Reading a nanobody interface one replacement at a time: an SRPBCC domain protein from Microbacterium

The surface this nanobody covers is mostly greasy and aromatic: a loop rich in tryptophan, a neighboring strand, and one face of a helix, with a cluster of acidic side chains at one edge and some basic ones on the helix. The target is an SRPBCC domain-containing protein from Microbacterium, a member of a superfamily known for folds that often enclose a hydrophobic cavity. Both the structures and the verdicts below are computed, with each binding call resting on a score for the predicted interface and none on an experiment.

Target sequence: MGELALHVVVAAHRDELWQDFVDMSLFAQWWWPFADTTYVADVREGGTYRFASESAGIGVHGSYLSVIDTHRLDFSWQWEDDDPVVPRPAPSTVRIAFTDADDATTSVEIVHEAASDELESLRQGWEHCLQRLVARYV

Starting nanobody: EVQLVESGGGLVQAGGSLRLSCVASGITDGLNAMAWYRQPPGNERDWVATIIYFGSKQADSVKGRFTVSRDNAKNTLYLQMNSLEPEDTATYYCWDFEREIWGQGTLVTVSS

Folding the sequences together gives this model.
């Protein structure tokens, strides 16, 4: 098991940026660009989520482990692809912390605990999704 | 507009290695949902490998020999091909799932 840590600063107030993660109509605008993606989420401790695109053959699902309004979003992570021959990765854990940075900006720290051989793929995926998030607030 | 250009193909002896590149121009948000395909002479285009957001996978015929990767700082997709066999001879294409475009292809010839 290993750990991936990423940090971005977004030009948005923390409560505004929080909505990009918990309101699926906003989340869908930045997560990934596949228009056929289904976004289902019950964003509360114990709630479940699933985001999946049939056209791309990918998805992710899990459960929210901690939801602290505007501050913390922790959830389990089960990656989905359409290759039934390859064993699915073990479930992993994501922890996201939101803190105020400079005026009108938010620091987002993401920690993803997963198997060590998955970390590079996870890093690249998070970096891309986060680039799309940051680009919303130029 | 957005274009994909493959390079790195050529003639190589069986057992050898090549690294293909696919450079994207006209993009600002990286290469996050990409695949390599190949078209052997006289045959249809076959899937080789995919790298898409948080995961990657390879076709069984190349598993353990080929590795797909990307460098988003350079807008470049790579295919590292090791232990090449004559059956790997093909024109190799990159595909961008997000933008639905193909590259123009780079020829790989593996001789015994």

On the target, the loop is Trp31, Trp32, Pro33 and Phe34, the helix runs through Leu122, Gln124, Trp126, His128 and Arg132, and the acidic edge includes Asp82 and Asp83. In the starting model, the binder's CDR2 does most of the work. Its Phe54 sits among Trp31, Trp77, Trp79, Leu122 and Trp126, Tyr53 lies over the loop and reaches His128, and Lys57 pairs with Asp82. From CDR1, Asn32 hydrogen-bonds to His128, while Glu98 in CDR3 rests against Phe34. Each variant below is compared with the baseline, meaning the best design so far, and takes its place only if it ranks better.

The first variant is F54G, which removes the CDR2 ring that contacts Trp31, Trp77, Trp79, Leu122, Gly125, Trp126 and Cys129 on the target. It is predicted to be harmless, ranking about level, and the baseline stays. Gly54 makes only slight contact with Ser121 and Gln124, but the whole pose shifts: Tyr53 gains Gly125 and loses Trp32 and Pro33, and Lys57 now hydrogen-bonds to the target's backbone at Ala56 and Gly57. Those new contacts may offset the lost ring.

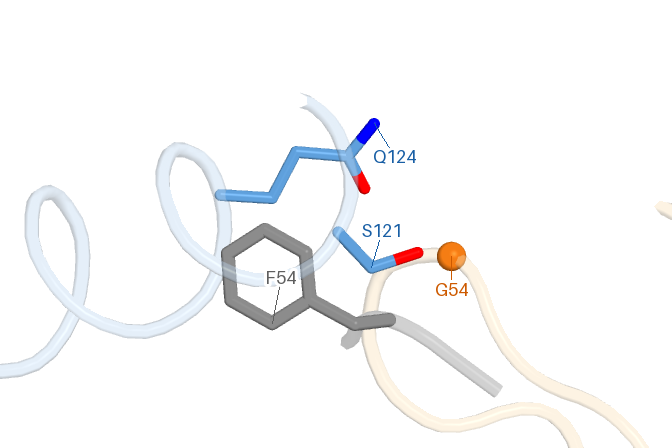
Close-up of F54G with the old binder laid onto the new pose, the old side chain gray, the new residue orange, and target residues Ser121 and Gln124 blue. Only one of the repeated predictions is pictured each time, with dashes for its possible hydrogen bonds; only those that persist from model to model count as bonds in the text.

D29H changes a CDR1 residue at the rim, where Asp29 only grazes the target's His128. By the model, this variant is about as likely to bind as the baseline, which is kept. The backbone of His29 now hydrogen-bonds to His128, and Lys57 picks up contact with Asp83. The old residue contributed little, so there was probably little to lose.

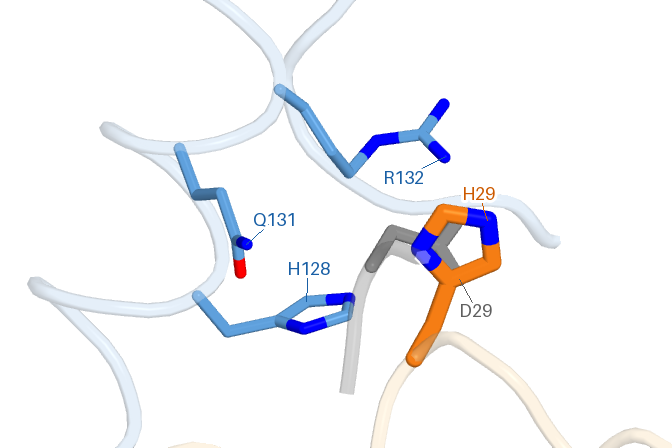
Close-up of D29H, with target residues His128, Gln131 and Arg132.

The next variant pairs D29N with I52P. Asp29 is the same rim residue, while Ile52 in CDR2 packs against the target's Ile58. Together, the replacements are predicted to be harmful, and the baseline stands. The model gives no placement reliable enough to read new contacts from. Proline restricts the backbone and could disturb CDR2, but the two changes were not tested apart, so neither can be blamed with certainty.

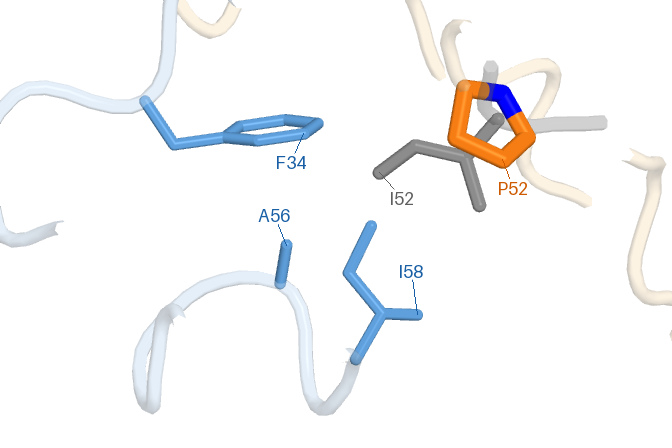
Close-up of I52P, with target residues Phe34, Ala56 and Ile58.

F54L/E98L touches two loops at once. Phe54 fills the aromatic patch described above, and Glu98 in CDR3 lies against Phe34. The pair is less likely to bind, by the model, and is not carried forward. Again the pose is too uncertain to interpret. Losing the ring at 54 is not a sufficient explanation, since glycine there was harmless on this same baseline; the cause could lie with leucine at 54, leucine at 98, or the combination.

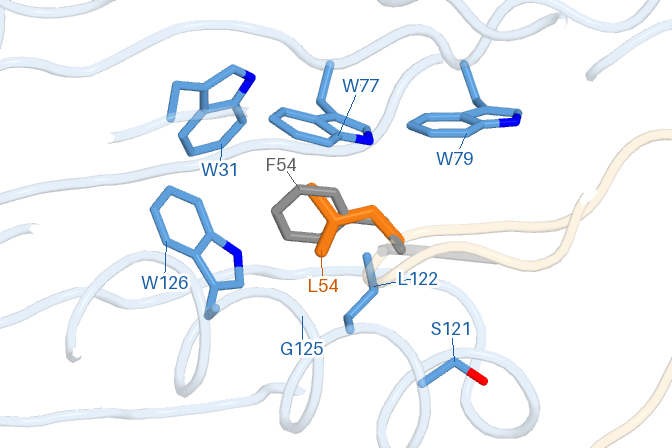
Close-up of F54L, with target residues Trp31, Trp77, Trp79, Ser121, Leu122, Gly125 and Trp126.

D29K returns to the CDR1 rim and reverses the charge of the aspartate that brushes His128. No real change is predicted, and the baseline remains. Lys29 ends up near the target's Arg132, a like charge that would normally be unwelcome. At such a lightly engaged position, the repulsion may be too weak to matter.

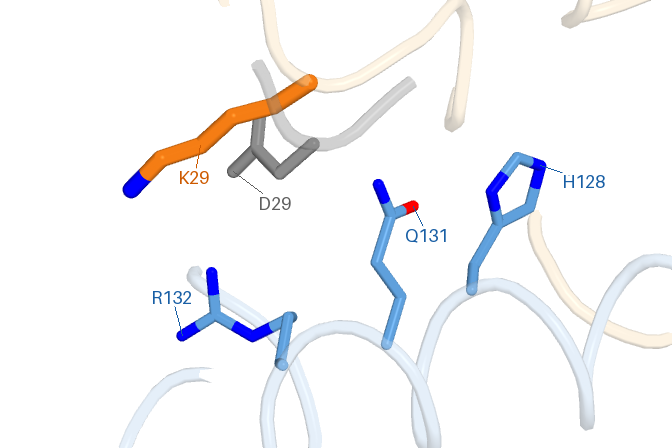
Close-up of D29K, with target residues His128, Gln131 and Arg132.

K57R swaps one basic CDR2 side chain for another, at the position where Lys57 forms a salt bridge with the target's Asp82. The model rates it on a par with the baseline, so nothing is adopted. Arg57 packs against Asp81 and Asp83 instead. The positive charge stays beside the acidic edge, which plausibly explains why so little changes.

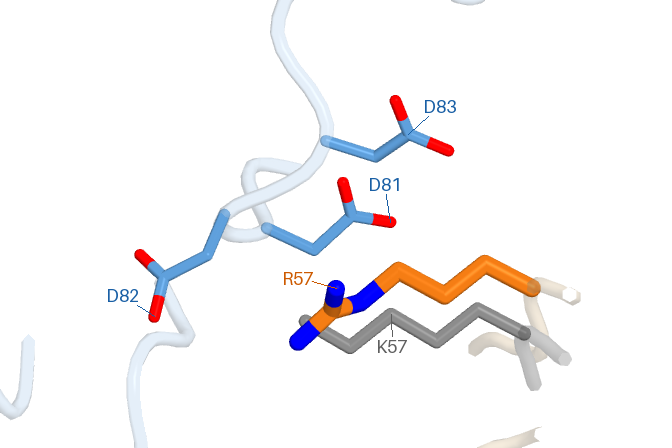
Close-up of K57R, with target residues Asp81, Asp82 and Asp83.

N32H replaces the CDR1 asparagine that both hydrogen-bonds to and packs against His128 on the target helix. This replacement is predicted to stabilize the complex by a large margin, and it becomes the new baseline. Curiously, His32 makes the same kinds of contact with His128 that Asn32 did. The differences are elsewhere, in a shifted pose: Trp47 now packs on the target's Gly57, and Thr50 packs on Ala56 and hydrogen-bonds to its backbone, while Tyr53 gives up Trp32 and Pro33 and Arg70 loses its backbone hydrogen bond to Gln124. The gain may come from that resettling, though the contacts alone do not prove it.

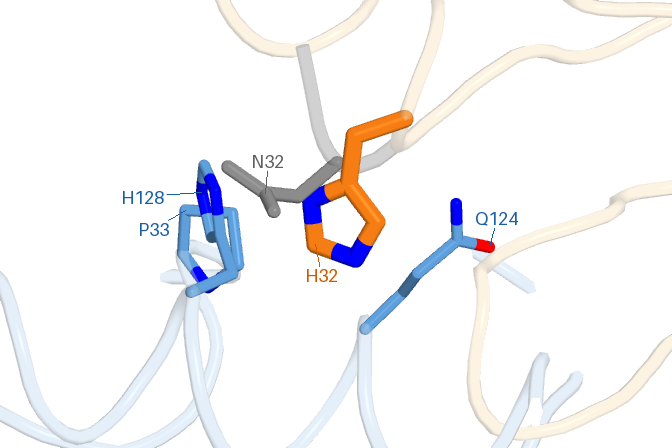
Close-up of N32H, with target residues Pro33, Gln124 and His128.

On that new baseline, F54R/F97S alters two aromatic residues. Phe54 occupies the tryptophan-lined patch, and Phe97 in CDR3 packs on the target's Phe34 and Ala56. The double variant is far less likely to bind, by the model, and is dropped. No dependable pose comes with it. A charged side chain suits a greasy patch poorly, and serine cannot replace an aromatic ring, but the test does not separate the two effects.

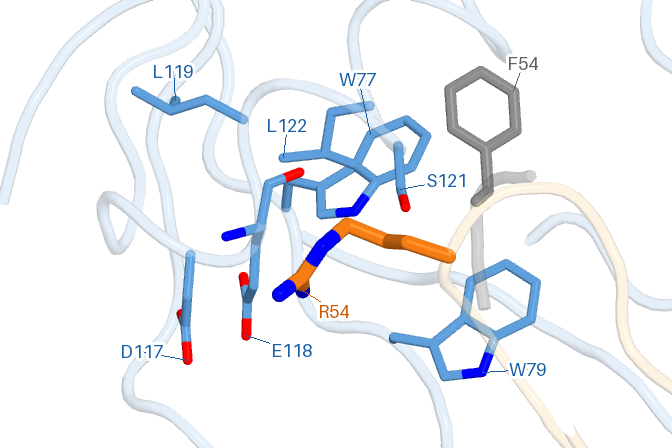
Close-up of F54R laid onto the earlier design's pose, with target residues Trp77, Trp79, Asp117, Glu118, Leu119, Ser121 and Leu122.

K57G strips the side chain from CDR2 position 57, where the lysine packs on the target's own Gly57 and holds a salt bridge with Asp82. The variant is predicted to be helpful, and K57G joins N32H in the baseline. The binder's Gly57 now has only light contact with the target's Gly57 and Ile58. Nothing in the contacts accounts for a gain after giving up a salt bridge; one possibility is that a small residue simply fits better in this spot.

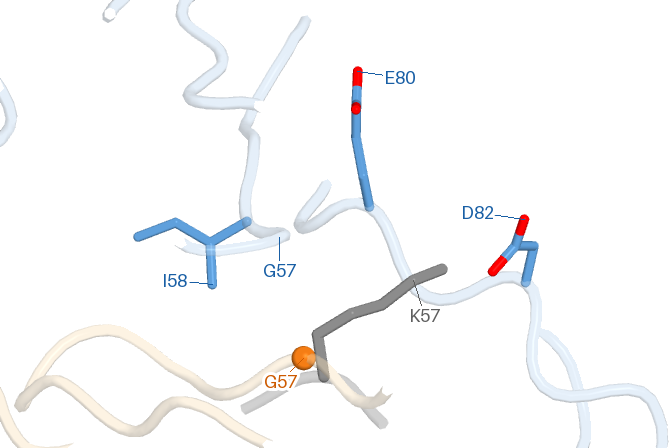
Close-up of K57G, with target residues Gly57, Ile58, Glu80 and Asp82.

H32F/F97W changes CDR1 and CDR3 together. His32 hydrogen-bonds to and packs on His128, and Phe97 packs on Phe34 and Ala56. The model expects this pair to bind better, and both replacements enter the baseline. Phe32 now spreads over Trp32, Pro33, His128 and Cys129, and Trp97 adds Ser55 to its partners. Nearby, Glu98 gains packing on His128 and a salt bridge with Arg132, while Tyr53 lets go of His128. More aromatic surface against a greasy loop is a reasonable explanation, but the credit belongs to the pair.

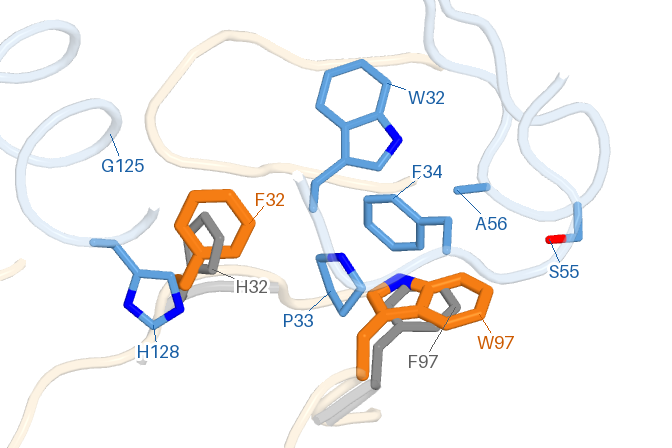
Close-up of H32F/F97W, with target residues Trp32, Pro33, Phe34, Ser55, Ala56, Gly125 and His128.

F32Y adds a hydroxyl to the CDR1 ring that lies over Trp32, Pro33, His128 and Cys129. The prediction barely moves, and Phe32 stays. Tyr32 keeps its packing on Pro33 and His128 but not on the other two. Retaining an aromatic ring is probably what makes the swap tolerable.

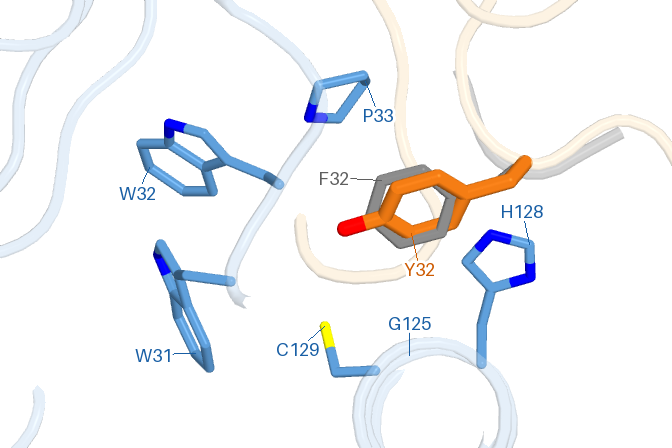
Close-up of F32Y, with target residues Trp31, Trp32, Pro33, Gly125, His128 and Cys129.

W97Y trims the CDR3 tryptophan that packs on Phe34, Ser55 and Ala56. This too is predicted to be harmless, and the baseline keeps Trp97. Tyr97 still packs on Phe34 but no longer on Ser55 or Ala56. The preserved ring-on-ring contact may be enough to hold the prediction level.

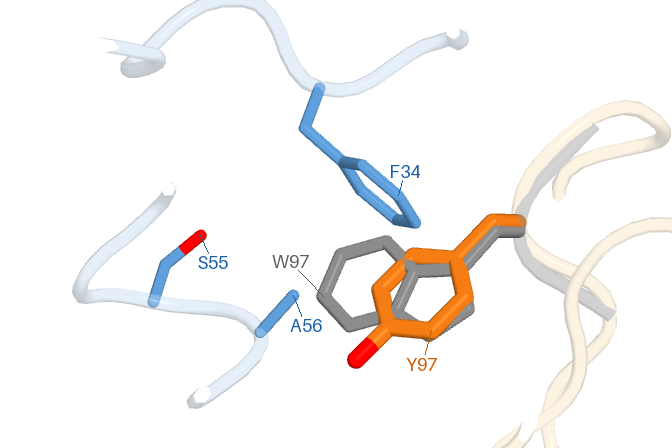
Close-up of W97Y, with target residues Phe34, Ser55 and Ala56.

G57T puts a modest polar side chain back at CDR2 position 57, where the binder's glycine only skims the target's Gly57 and Ile58. The variant is predicted to destabilize the complex, so Gly57 remains. This happens even though Thr57 packs on both target residues and hydrogen-bonds to the backbone of Gly57. The added contacts do not explain the decline; the extra bulk may carry a cost that they fail to show.

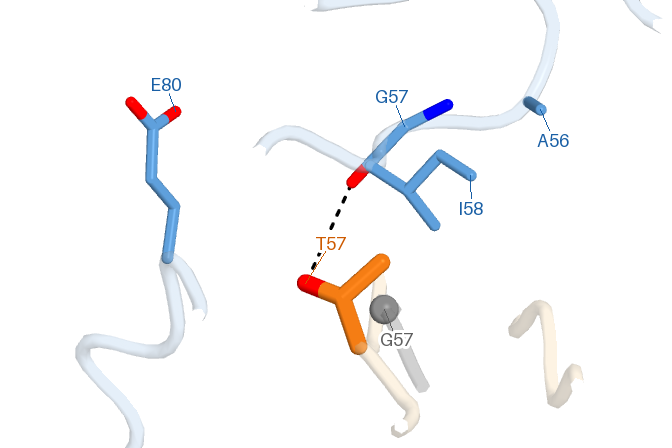
Close-up of G57T, with target residues Ala56, Gly57, Ile58 and Glu80.

G57F tries a large aromatic group at the same lightly touching glycine. It is far less likely to bind, by the model, and is rejected. Phe57 packs against Asp81, Asp82 and Asp83, and Trp47 loses its contact with Ala56. A bulky, uncharged ring is a poor match for a run of acidic residues.

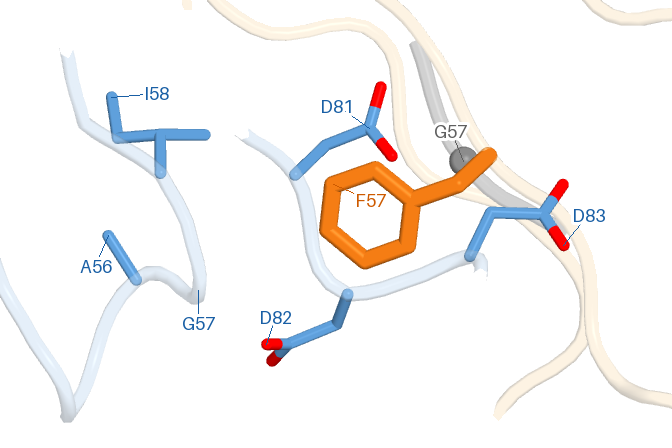
Close-up of G57F with the old binder laid onto the new pose, and target residues Ala56, Gly57, Ile58, Asp81, Asp82 and Asp83.

G55S adds a small side chain to the CDR2 glycine that lies just beside the target's Trp79. The replacement is predicted to be strongly harmful, and Gly55 is retained. Ser55 packs on Trp79 and Tyr53 regains His128, yet the neighboring Ser56 loses its backbone hydrogen bond to Trp79. Even a small side chain may be too much where the loop runs this close.

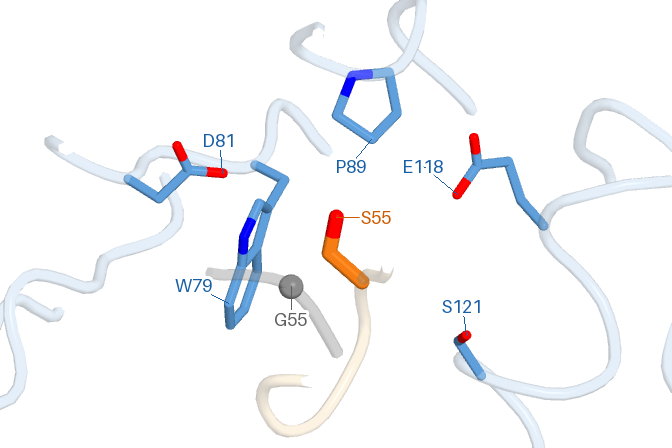
Close-up of G55S, with target residues Trp79, Asp81, Pro89, Glu118 and Ser121.

The overall best is therefore the baseline formed by H32F/F97W on top of K57G and N32H. Relative to the start, it carries N32F, K57G and F97W, and it is predicted to bind far better, with a confident modelled interface.

Final design: EVQLVESGGGLVQAGGSLRLSCVASGITDGLFAMAWYRQPPGNERDWVATIIYFGSGQADSVKGRFTVSRDNAKNTLYLQMNSLEPEDTATYYCWDWEREIWGQGTLVTVSS

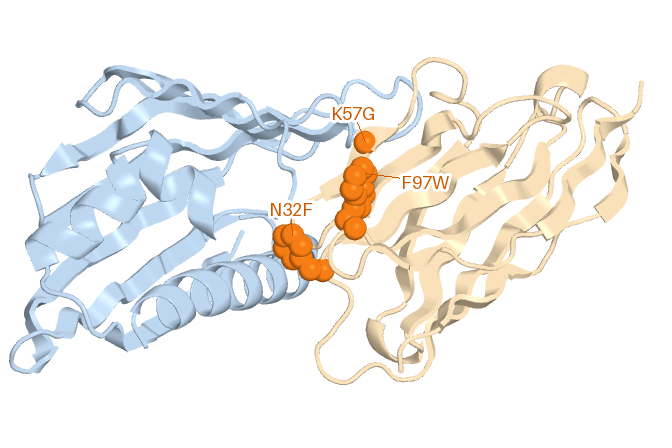
The whole final complex, with the target pale blue, the binder pale orange, and the side chains that differ from the start shown as orange spheres.

What does this target want from a binder? The predictions favor an aromatic side chain at CDR1 position 32, over Pro33 and His128: histidine ranks far above asparagine, and phenylalanine and tyrosine rank alike, although the step to phenylalanine was only tested alongside F97W. At CDR3 position 97, they favor a ring against Phe34, with tryptophan and tyrosine about equal; serine failed only in company with F54R.

In CDR2, position 55 should stay glycine, beside Trp79. Position 57 is best left as glycine too: arginine merely matched lysine in the starting context, while threonine and phenylalanine both lost ground to glycine later. New contacts there are no guarantee of a better prediction.

Phe54 makes the broadest contact in the final model, deep among the tryptophans, but the evidence for it is mixed. Glycine was harmless in the starting design, and the leucine and arginine variants each carried a second change. Keeping the ring and avoiding charge is the cautious reading. Ile52 is likewise worth keeping, since proline there did poorly, though only together with D29N. Glu98 looks useful for its salt bridge with Arg132, but its one replacement, leucine, was never tested alone.

Position 29 matters little, at least for histidine or lysine. Finally, Thr50 at Ala56, Trp47 at Ala56 and Gly57, and Lys63 at Asp82 all support the final model, but none was varied, so their importance remains an inference.